Student: A tyrosine on one of the target's strands stands out at this site, with binder side chains gathered around it. The target is a tRNA-intron lyase from the TACK group, possibly just one domain.

Its sequence is: MFRGLNLSERKLIKGFFSAKTGKVYVKDEDAVKFLVEKGYGEKIENVVELQPYEVLYLAYEGLLEVYDEETGKRINEKELLKIFSQQDRLTWSKYLVYRDLRKRGYVVKSGFGYGVDFRVYERGEYNKKAAKYLVCGIFEGEPIQIKTLMSILAGASNVKKEVILGVIERKGEVVYYSLSSFTP

The starting minibinder is: MKTITFIVKSEDGDDTTIVIKYDKKEGKISIFDDDDDDDKPVSDLTDDDDDDLEDILKFLIIKKVKL

In silico complex, binder last:
């Protein structure tokens, strides 16, 4: 029996895109259990709602196929990126940082908004401890508002989390910096 | 536009540099990792006009980390 020949035994997860919410939902009971256990999306009653960068990650990994809820037609990765980028111009930068963190073995949850892209759990701590990091992604050379940076630092201090800035270099690699401030 | 060069420590203790370009008119900063083509002096830094960014930078700690 060839162990490598069964690479396709894992069932593809089917997701359904809602034009009303701009989000993708997963309804199959086994798929929902898998996503919750691995920390993908947010469970709402009996479905999982996936963020755009989670959809892109799972689709590019070959784990998810997305269908338009109304037409039933398959929406491929290029179309998904276009749809999500029209909703949020930061979609691609969020996806690149999300992908990098996931490939490093971190569980990554959606952040609080206001410039905080992600809450990130230390390896092995998902479902055991609170998220340790607040992560914000930017491209190298991309301008960000100083008031946004200050708000993130203040908010993180209130919840005793480490602020991490993920700077995306030209080749798509992400370099991480820890940020903190002293209070005078 | 002003350019500020930081020397930051990595988790290994090695010094690295980042460059922050500050646009006071827009209230925005841009961050560059090891800017080879921008080694210009910081003589353009205004000692009288460095309001919000200088205050931020005086109390900001930046450390390159390996996640």
């Amino acid at each position: 029996m060839f162990r490598g020949l069964n690479l396709s035994e894992r069932k593809l997860i089917k997701g359904f895109f809602s034009a009303k919410t701009g989000k993708v939902y997963v309804k199959d009971e086994d798929a929902v259990k898998f996503l919750v256990e691995k920390g993908y999306g947010e469970k709402i009653e009996n479905v999982v709602e996936l963020q755009p960068y989670e959809v892109l990650y799972l689709a590019y990994e070959g784990l998810l196929e997305v269908y338009d809820e109304e037409t039933g037609k398959r929406i491929n990765e290029k179309e998904l990126l276009k749809i999500f980028s029209q909703q949020d111009r930061l979609t691609w930068s969020k996806y690149l940082v999300y992908r990098d963190l996931r490939k490093r073995g971190y569980v990554v949850k959606s952040g609080f908004g206001y410039g905080v892209d992600f809450r990130v759990y230390e390896r092995g701590e998902y479902n055991k401890k609170a998220a340790k990091y607040l992560v914000c992604g930017i491209f190298e050379g991309e301008p960000i508002q100083i008031k946004t940076l200050m708000s993130i630092l203040a908010g993180a201090s209130n919840v005793k989390k480490e602020v991490i800035l993920g700077v995306i270099e030209r080749k798509g690699e992400v370099v991480y910096y820890s940020l903190s401030s002293f209070t005078p | 536009m002003k350019t500020i060069t930081f020397i930051v420590k990595s988790e290994d203790g090695d010094d690295t540099t980042i460059v922050i370009k500050y646009d006071k008119k827009e209230g925005k900063i841009s961050i560059f990792d090891d800017d080879d083509d921008d080694d210009k002096p910081v003589s353009d830094l205004t000692d009288d006009d460095d309001d919000d960014l200088e205050d931020i930078l005086k109390f900001l700690i930046i450390k390159k980390v390996k996640l």

Tutor: That is Tyr177. Residues numbered above 100 here are the target's, and the rest are the binder's. All the structures and binding changes we discuss are computed predictions, with nothing observed experimentally.

Student: Any predicted binding penalty from Lys28Gln?

Tutor: None, and no bonus either. Both side chains, on binder strand 3, lie against the target's Pro143, Ile144 and Gln145, so the charge seems dispensable. The parent sequence, meaning the best so far, keeps lysine.

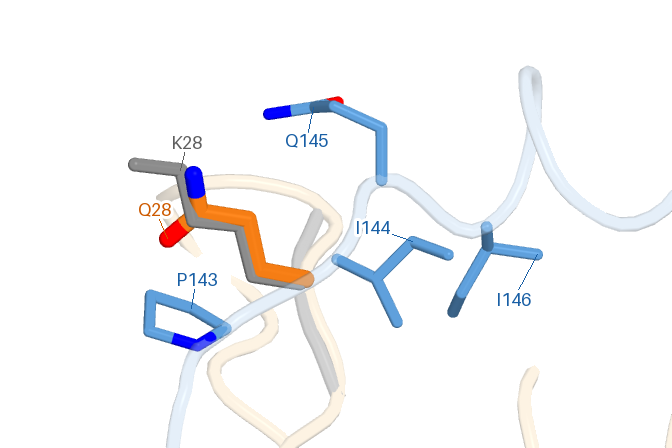
Lys28Gln beside Pro143, Ile144 and Gln145, with the old side chain gray, the new one orange and target residues blue. Dashes in these pictures mark polar contacts in a single prediction; the text counts only contacts that most of the models share.

Student: Might the Ile61Met mutant be expected to bind more poorly?

Tutor: No; predicted binding is similar. Either hydrophobic residue in this loop touches Phe182 and makes a backbone hydrogen bond with Ser180. Isoleucine stays.

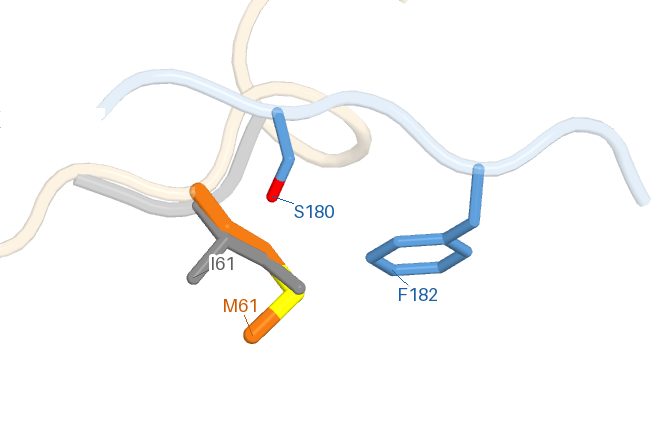
Ile61Met with the target's Ser180 and Phe182.

Student: Assuming Leu53Asp + Ile62Lys were built, would it be expected to beat the parent sequence?

Tutor: Most likely, yes, and both replacements carry forward. Position 53, in the helix, makes no lasting target contact either way. On strand 4, Ile62 lies against Tyr177 and Leu179, whereas Lys62 pairs its backbone with Ser178 and touches Ser180. Leu60 takes over the Ser180 backbone bond from Ile61, which now meets Tyr177. Ile56 leaves Ile146, and Phe59 loses its backbone bond with Phe182. This segment seems to slide into a more favorable alignment, though neither replacement can be credited alone.

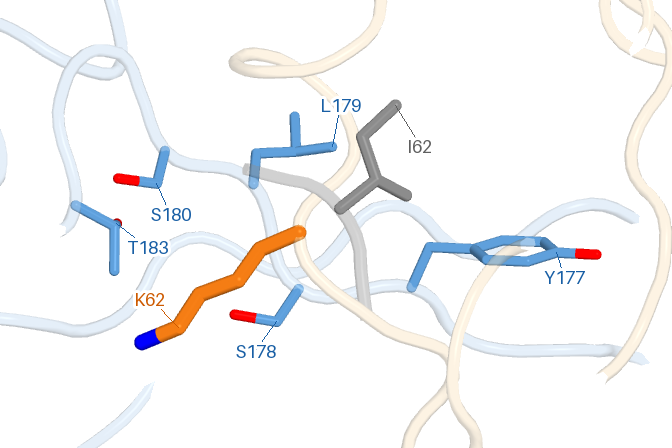
Ile62Lys with the target's Tyr177, Ser178, Leu179 and Ser180.

Student: Any predicted penalty from Phe32Gln + Ile61His?

Tutor: Yes, a large one, so both are dropped. In the parent sequence, Phe32 on strand 3 rests against Glu140 and Gly141, and Ile61 against Tyr177. The mutant cannot be placed reliably on the target. Making these hydrophobic positions more polar may weaken their packing, but either could be responsible.

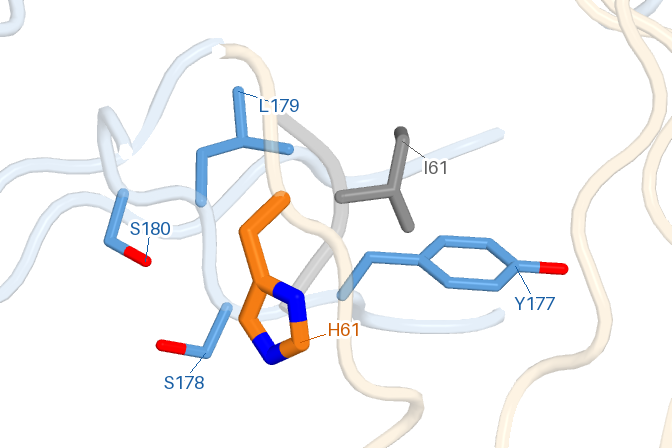
Ile61His near the target's Tyr177, Ser178, Leu179 and Ser180.

Student: Should we expect poorer binding from Asp49Pro?

Tutor: No; it is predicted to be similar. Neither residue keeps contact with the target, and this loop apparently tolerates proline's rigidity. Aspartate remains.

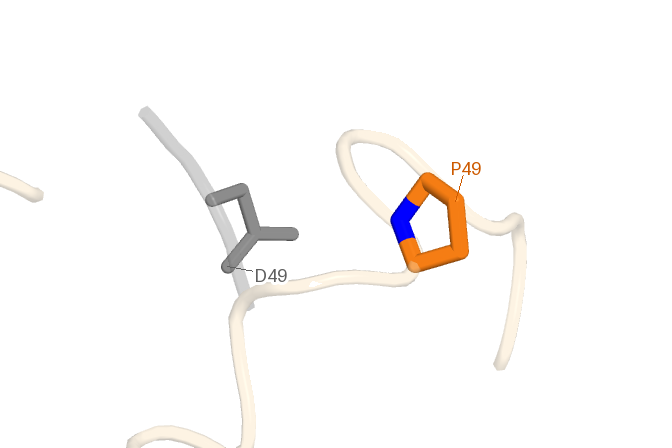
Asp49Pro, with the old binder laid onto the new pose and no target residue close enough to draw.

Student: If Val65Ala were built, would it outdo the parent sequence?

Tutor: Probably not; it is predicted to fall far short and is discarded. Val65, just past strand 4, nestles among Ile164, Tyr176, Tyr177 and Ser178, pairing its backbone with Tyr176. Alanine holds none of these contacts. Lys62 also loses Ser180, Lys63 its backbone bond with Ser178, and Lys64 its contact with Val175. New contacts from Ile29 to Leu149, and from Phe59 to Ile146 and Leu149, don't compensate. Valine's branched side chain appears to anchor the neighboring strand.

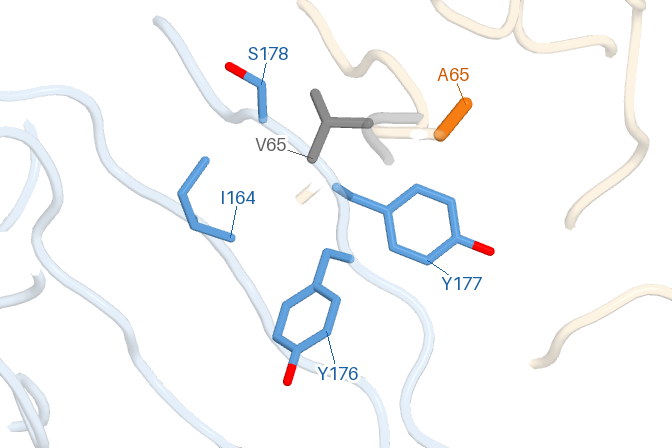
Val65Ala among the target's Ile164, Tyr176, Tyr177 and Ser178.

Student: Does Lys62Glu carry a predicted binding penalty?

Tutor: None, nor a bonus. Glutamate keeps the Ser178 backbone bond and the Ser180 contact, while Lys63 gains a hydrogen bond to Ser178. Since reversing the charge matters so little, the earlier gain probably doesn't depend on a positive charge here. Lysine stays.

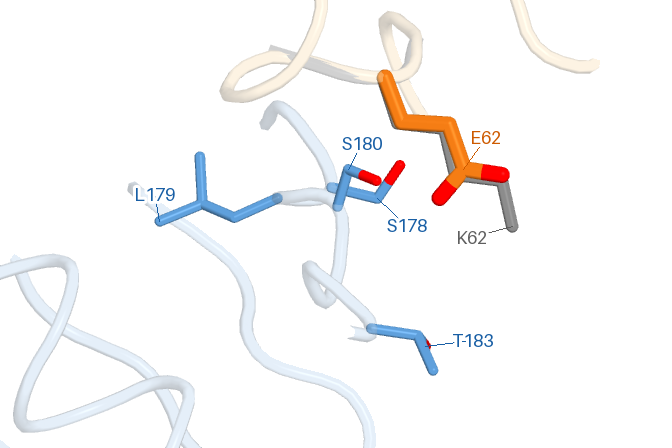
Lys62Glu beside the target's Ser178, Leu179 and Ser180.

Student: Might Glu26Ser be expected to bind more poorly?

Tutor: No; modelled binding is much the same. This loop residue hydrogen-bonds to Gln145 through its backbone, which serine does equally well. The parent sequence is unchanged.

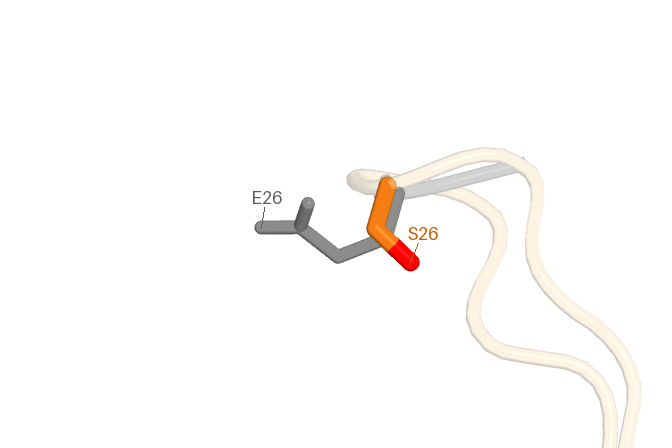
Glu26Ser, with no target residue near enough to draw.

Student: Assuming Asp33Glu were built, would it beat the parent sequence?

Tutor: Probably not; they're predicted to be even. Both acids, on strand 3, make a backbone hydrogen bond to Glu140. Glutamate trades packing against Glu169 for contact with Val175, but its negative charge still sits near Glu169's, so any repulsion presumably persists. It isn't adopted.

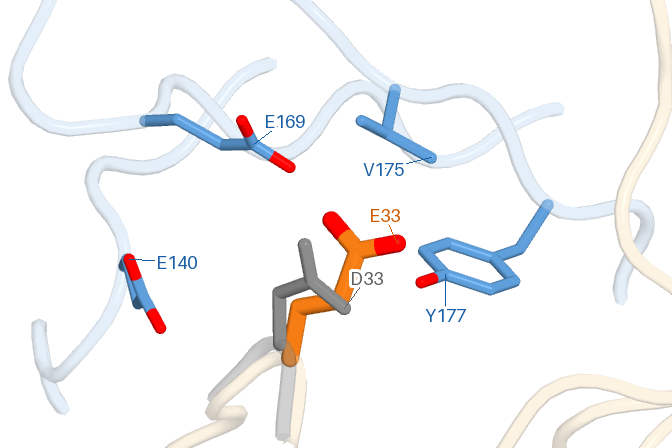
Asp33Glu with the target's Glu140, Glu169, Val175 and Tyr177.

Student: Any predicted penalty from Glu26Leu?

Tutor: None, and no benefit. The backbone bond to Gln145 survives, and leucine finds nothing new to touch. Acidic, small polar and hydrophobic side chains all seem acceptable here, so glutamate stays.

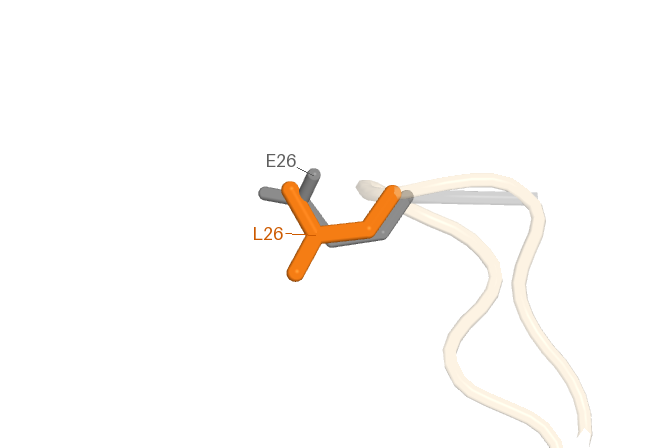
Glu26Leu, with no target residue within drawing range.

Student: Might Asp33His be expected to bind more poorly?

Tutor: No; it is predicted to bind better, and it joins the parent sequence. Histidine keeps the Glu140 backbone bond and removes the negative charge near Glu169. Its ring fits against Val167, Glu169, Val175 and Tyr177, hydrogen-bonding to Glu169 and Tyr177. The binder's Val8 also reaches Tyr177, and Lys63 settles against Ser178. Given the glutamate result, the gain probably comes from exchanging repulsion for hydrogen bonding and ring packing, beyond simply extending the side chain.

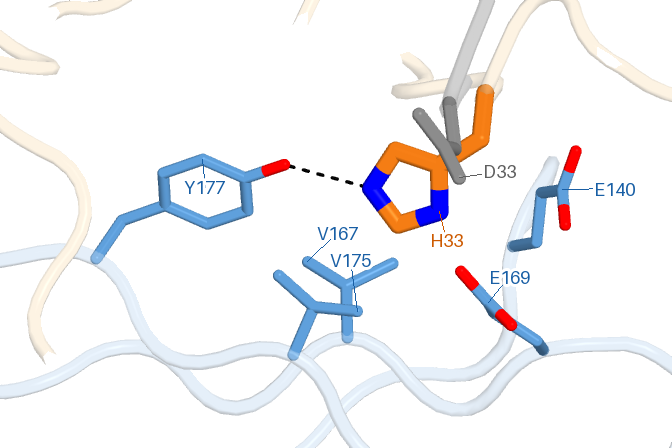
Asp33His among the target's Glu140, Val167, Glu169, Val175 and Tyr177.

Student: If Ile29Asn were built, would it be expected to bind better than the parent sequence?

Tutor: Probably not; predicted binding is far weaker, so isoleucine stays. Ile29 pairs its strand 3 backbone with Ile144 and sets its side chain against Ile144 and Ile146. With asparagine, no dependable binding arrangement emerges. A polar amide is likely costly to bury on this hydrophobic patch, and asparagine also favors strands less.

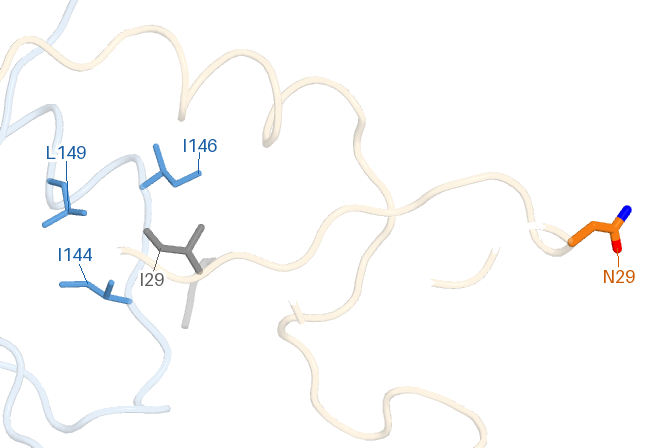
Ile29Asn near Ile144, Ile146 and Leu149, with the mutant laid onto the earlier design's pose.

Student: Any predicted binding penalty from Lys64Glu + Leu67Ala?

Tutor: Yes, a severe one, and neither is kept. Lys64 on strand 4 lies along Val175 and Tyr177. The terminal Leu67 sits against Tyr106, Tyr133 and Tyr176, with a backbone hydrogen bond to Arg104. The mutant's position on the target is uncertain. Alanine may underfill the tyrosine cluster, or glutamate may suit its surroundings less than lysine; this pair can't tell us which.

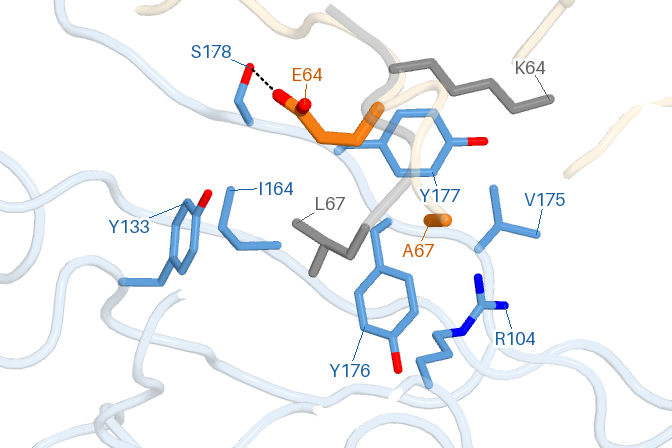
Lys64Glu + Leu67Ala with the target's Arg104, Tyr133, Val175, Tyr176 and Tyr177.

Student: Might Ile31Ala + Phe59Asp be expected to bind more poorly?

Tutor: Yes, much poorer binding is expected, so both are rejected. Ile31 on strand 3 touches Val167 and pairs its backbone with Gly141. Phe59, in the helix, meets Phe182 and makes a backbone bond to Ser180. The mutant has no convincing placement. Shrinking one hydrophobic side chain and putting a charge in place of the other could each do harm.

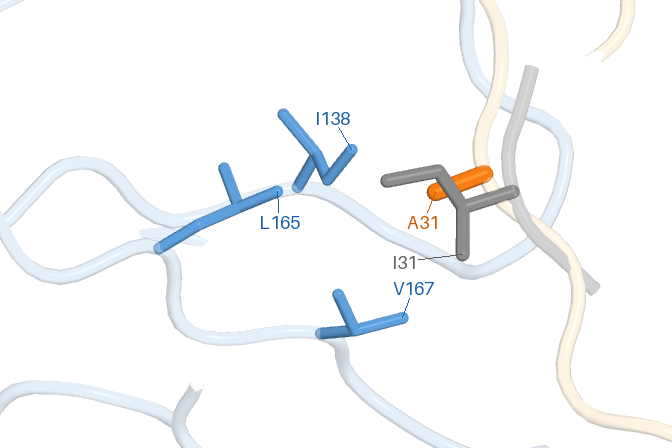
Ile31Ala near the target's Ile138, Leu165 and Val167.

Student: Assuming Phe32Leu were built, would it beat the parent sequence?

Tutor: Probably not; the prediction has them level. Leucine still covers Glu140 and Gly141, although Ile29 loses its packing against Ile144 and Ser30 its hydrogen bond to Gly141. An aromatic ring seems unnecessary here, but with no gain, phenylalanine remains.

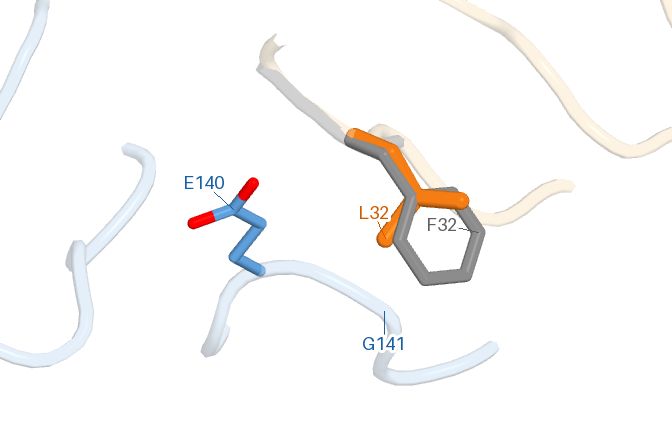
Phe32Leu beside the target's Glu140 and Gly141.

Student: Is a penalty predicted for Ile31Thr + His33Tyr?

Tutor: Yes, a heavy one, and the parent sequence stands. No trustworthy complex is modelled, leaving Ile31's contact with Val167 and His33's bonds to Glu169 and Tyr177 in doubt. Threonine is smaller and more polar than isoleucine, while tyrosine may be too bulky for histidine's niche. Both mutants that alter Ile31 fare badly, but each carries another replacement, so its role is only suggested.

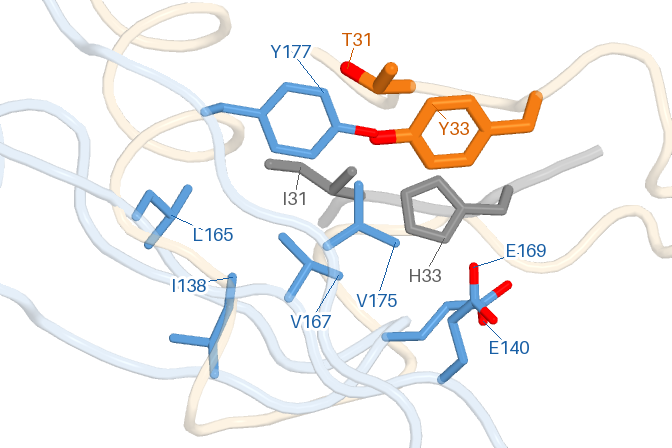
Ile31Thr + His33Tyr near Ile138, Val167, Glu169 and Tyr177, with the mutant laid onto the earlier design's pose.

Student: Might Ser30Asn be expected to weaken binding?

Tutor: No; computed binding is similar. On strand 3, asparagine gives up serine's hydrogen bond to the Gly141 backbone but still touches that residue and adds Pro143. Lys28 loses contact with Ile144. The changes seem to balance, and serine stays.

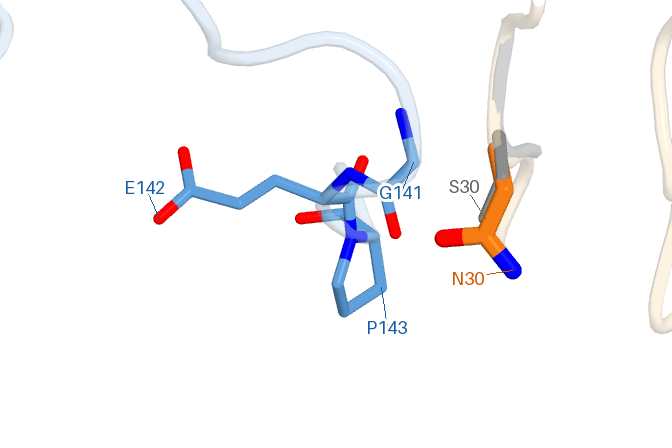
Ser30Asn beside the target's Gly141, Glu142 and Pro143.

Student: If Phe59Val were built, would it be expected to outdo the parent sequence?

Tutor: Most likely, yes, and it is kept. Valine preserves both the Ser180 backbone bond and the Phe182 contact, so the contacts don't explain the gain. A smaller side chain that is still hydrophobic may simply fit more comfortably.

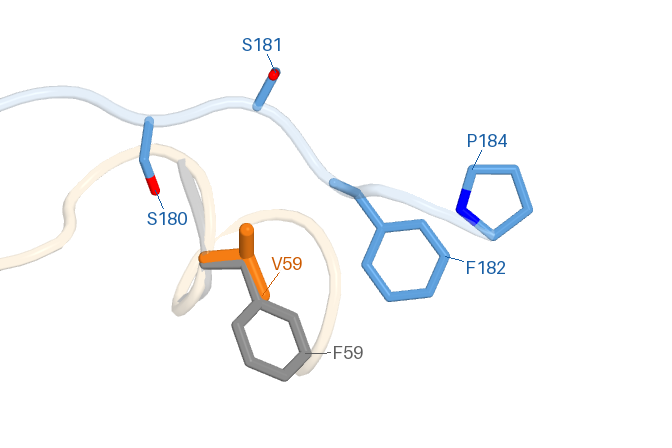
Phe59Val with the target's Ser180, Ser181, Phe182 and Pro184.

Student: Which design comes out best overall?

Tutor: The one carrying Asp33His + Leu53Asp + Phe59Val + Ile62Lys. It is predicted to bind far better than the start, with a confidently modelled interface.

Its sequence is: MKTITFIVKSEDGDDTTIVIKYDKKEGKISIFHDDDDDDKPVSDLTDDDDDDDEDILKVLIKKKVKL

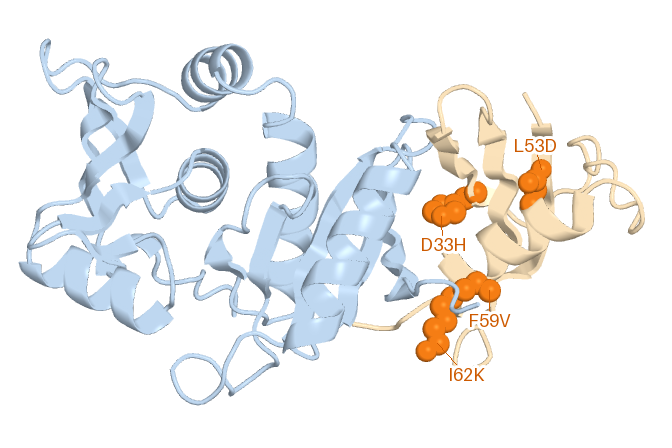
The whole final complex, with the target pale blue, the binder pale orange and side chains that differ from the start as orange spheres.

Student: So what does this target want from a binder?

Tutor: The predictions favor backbone pairing along two stretches: binder residues 27 to 31 with the target's Gly141 to Ile146, and residues 60 to 65 with Tyr176 to Ser180. Hydrophobic side chains appear to secure these, most clearly Ile29 against Ile144 and Ile146, and Val65 against Ile164 and Tyr176. Ile31, Ile61, Lys64 and Leu67 are worth preserving, though the evidence for each comes from paired replacements.

At position 33, histidine is favored over an acid, reaching both Glu169 and Tyr177. At 59, valine is favored over phenylalanine beside Phe182. Positions 26, 28, 30, 49 and 62 tolerate the alternatives tried, and 32 accepts leucine. Avoid a negative charge beside Glu169, a polar side chain at 29, and shrinking the anchor at 65.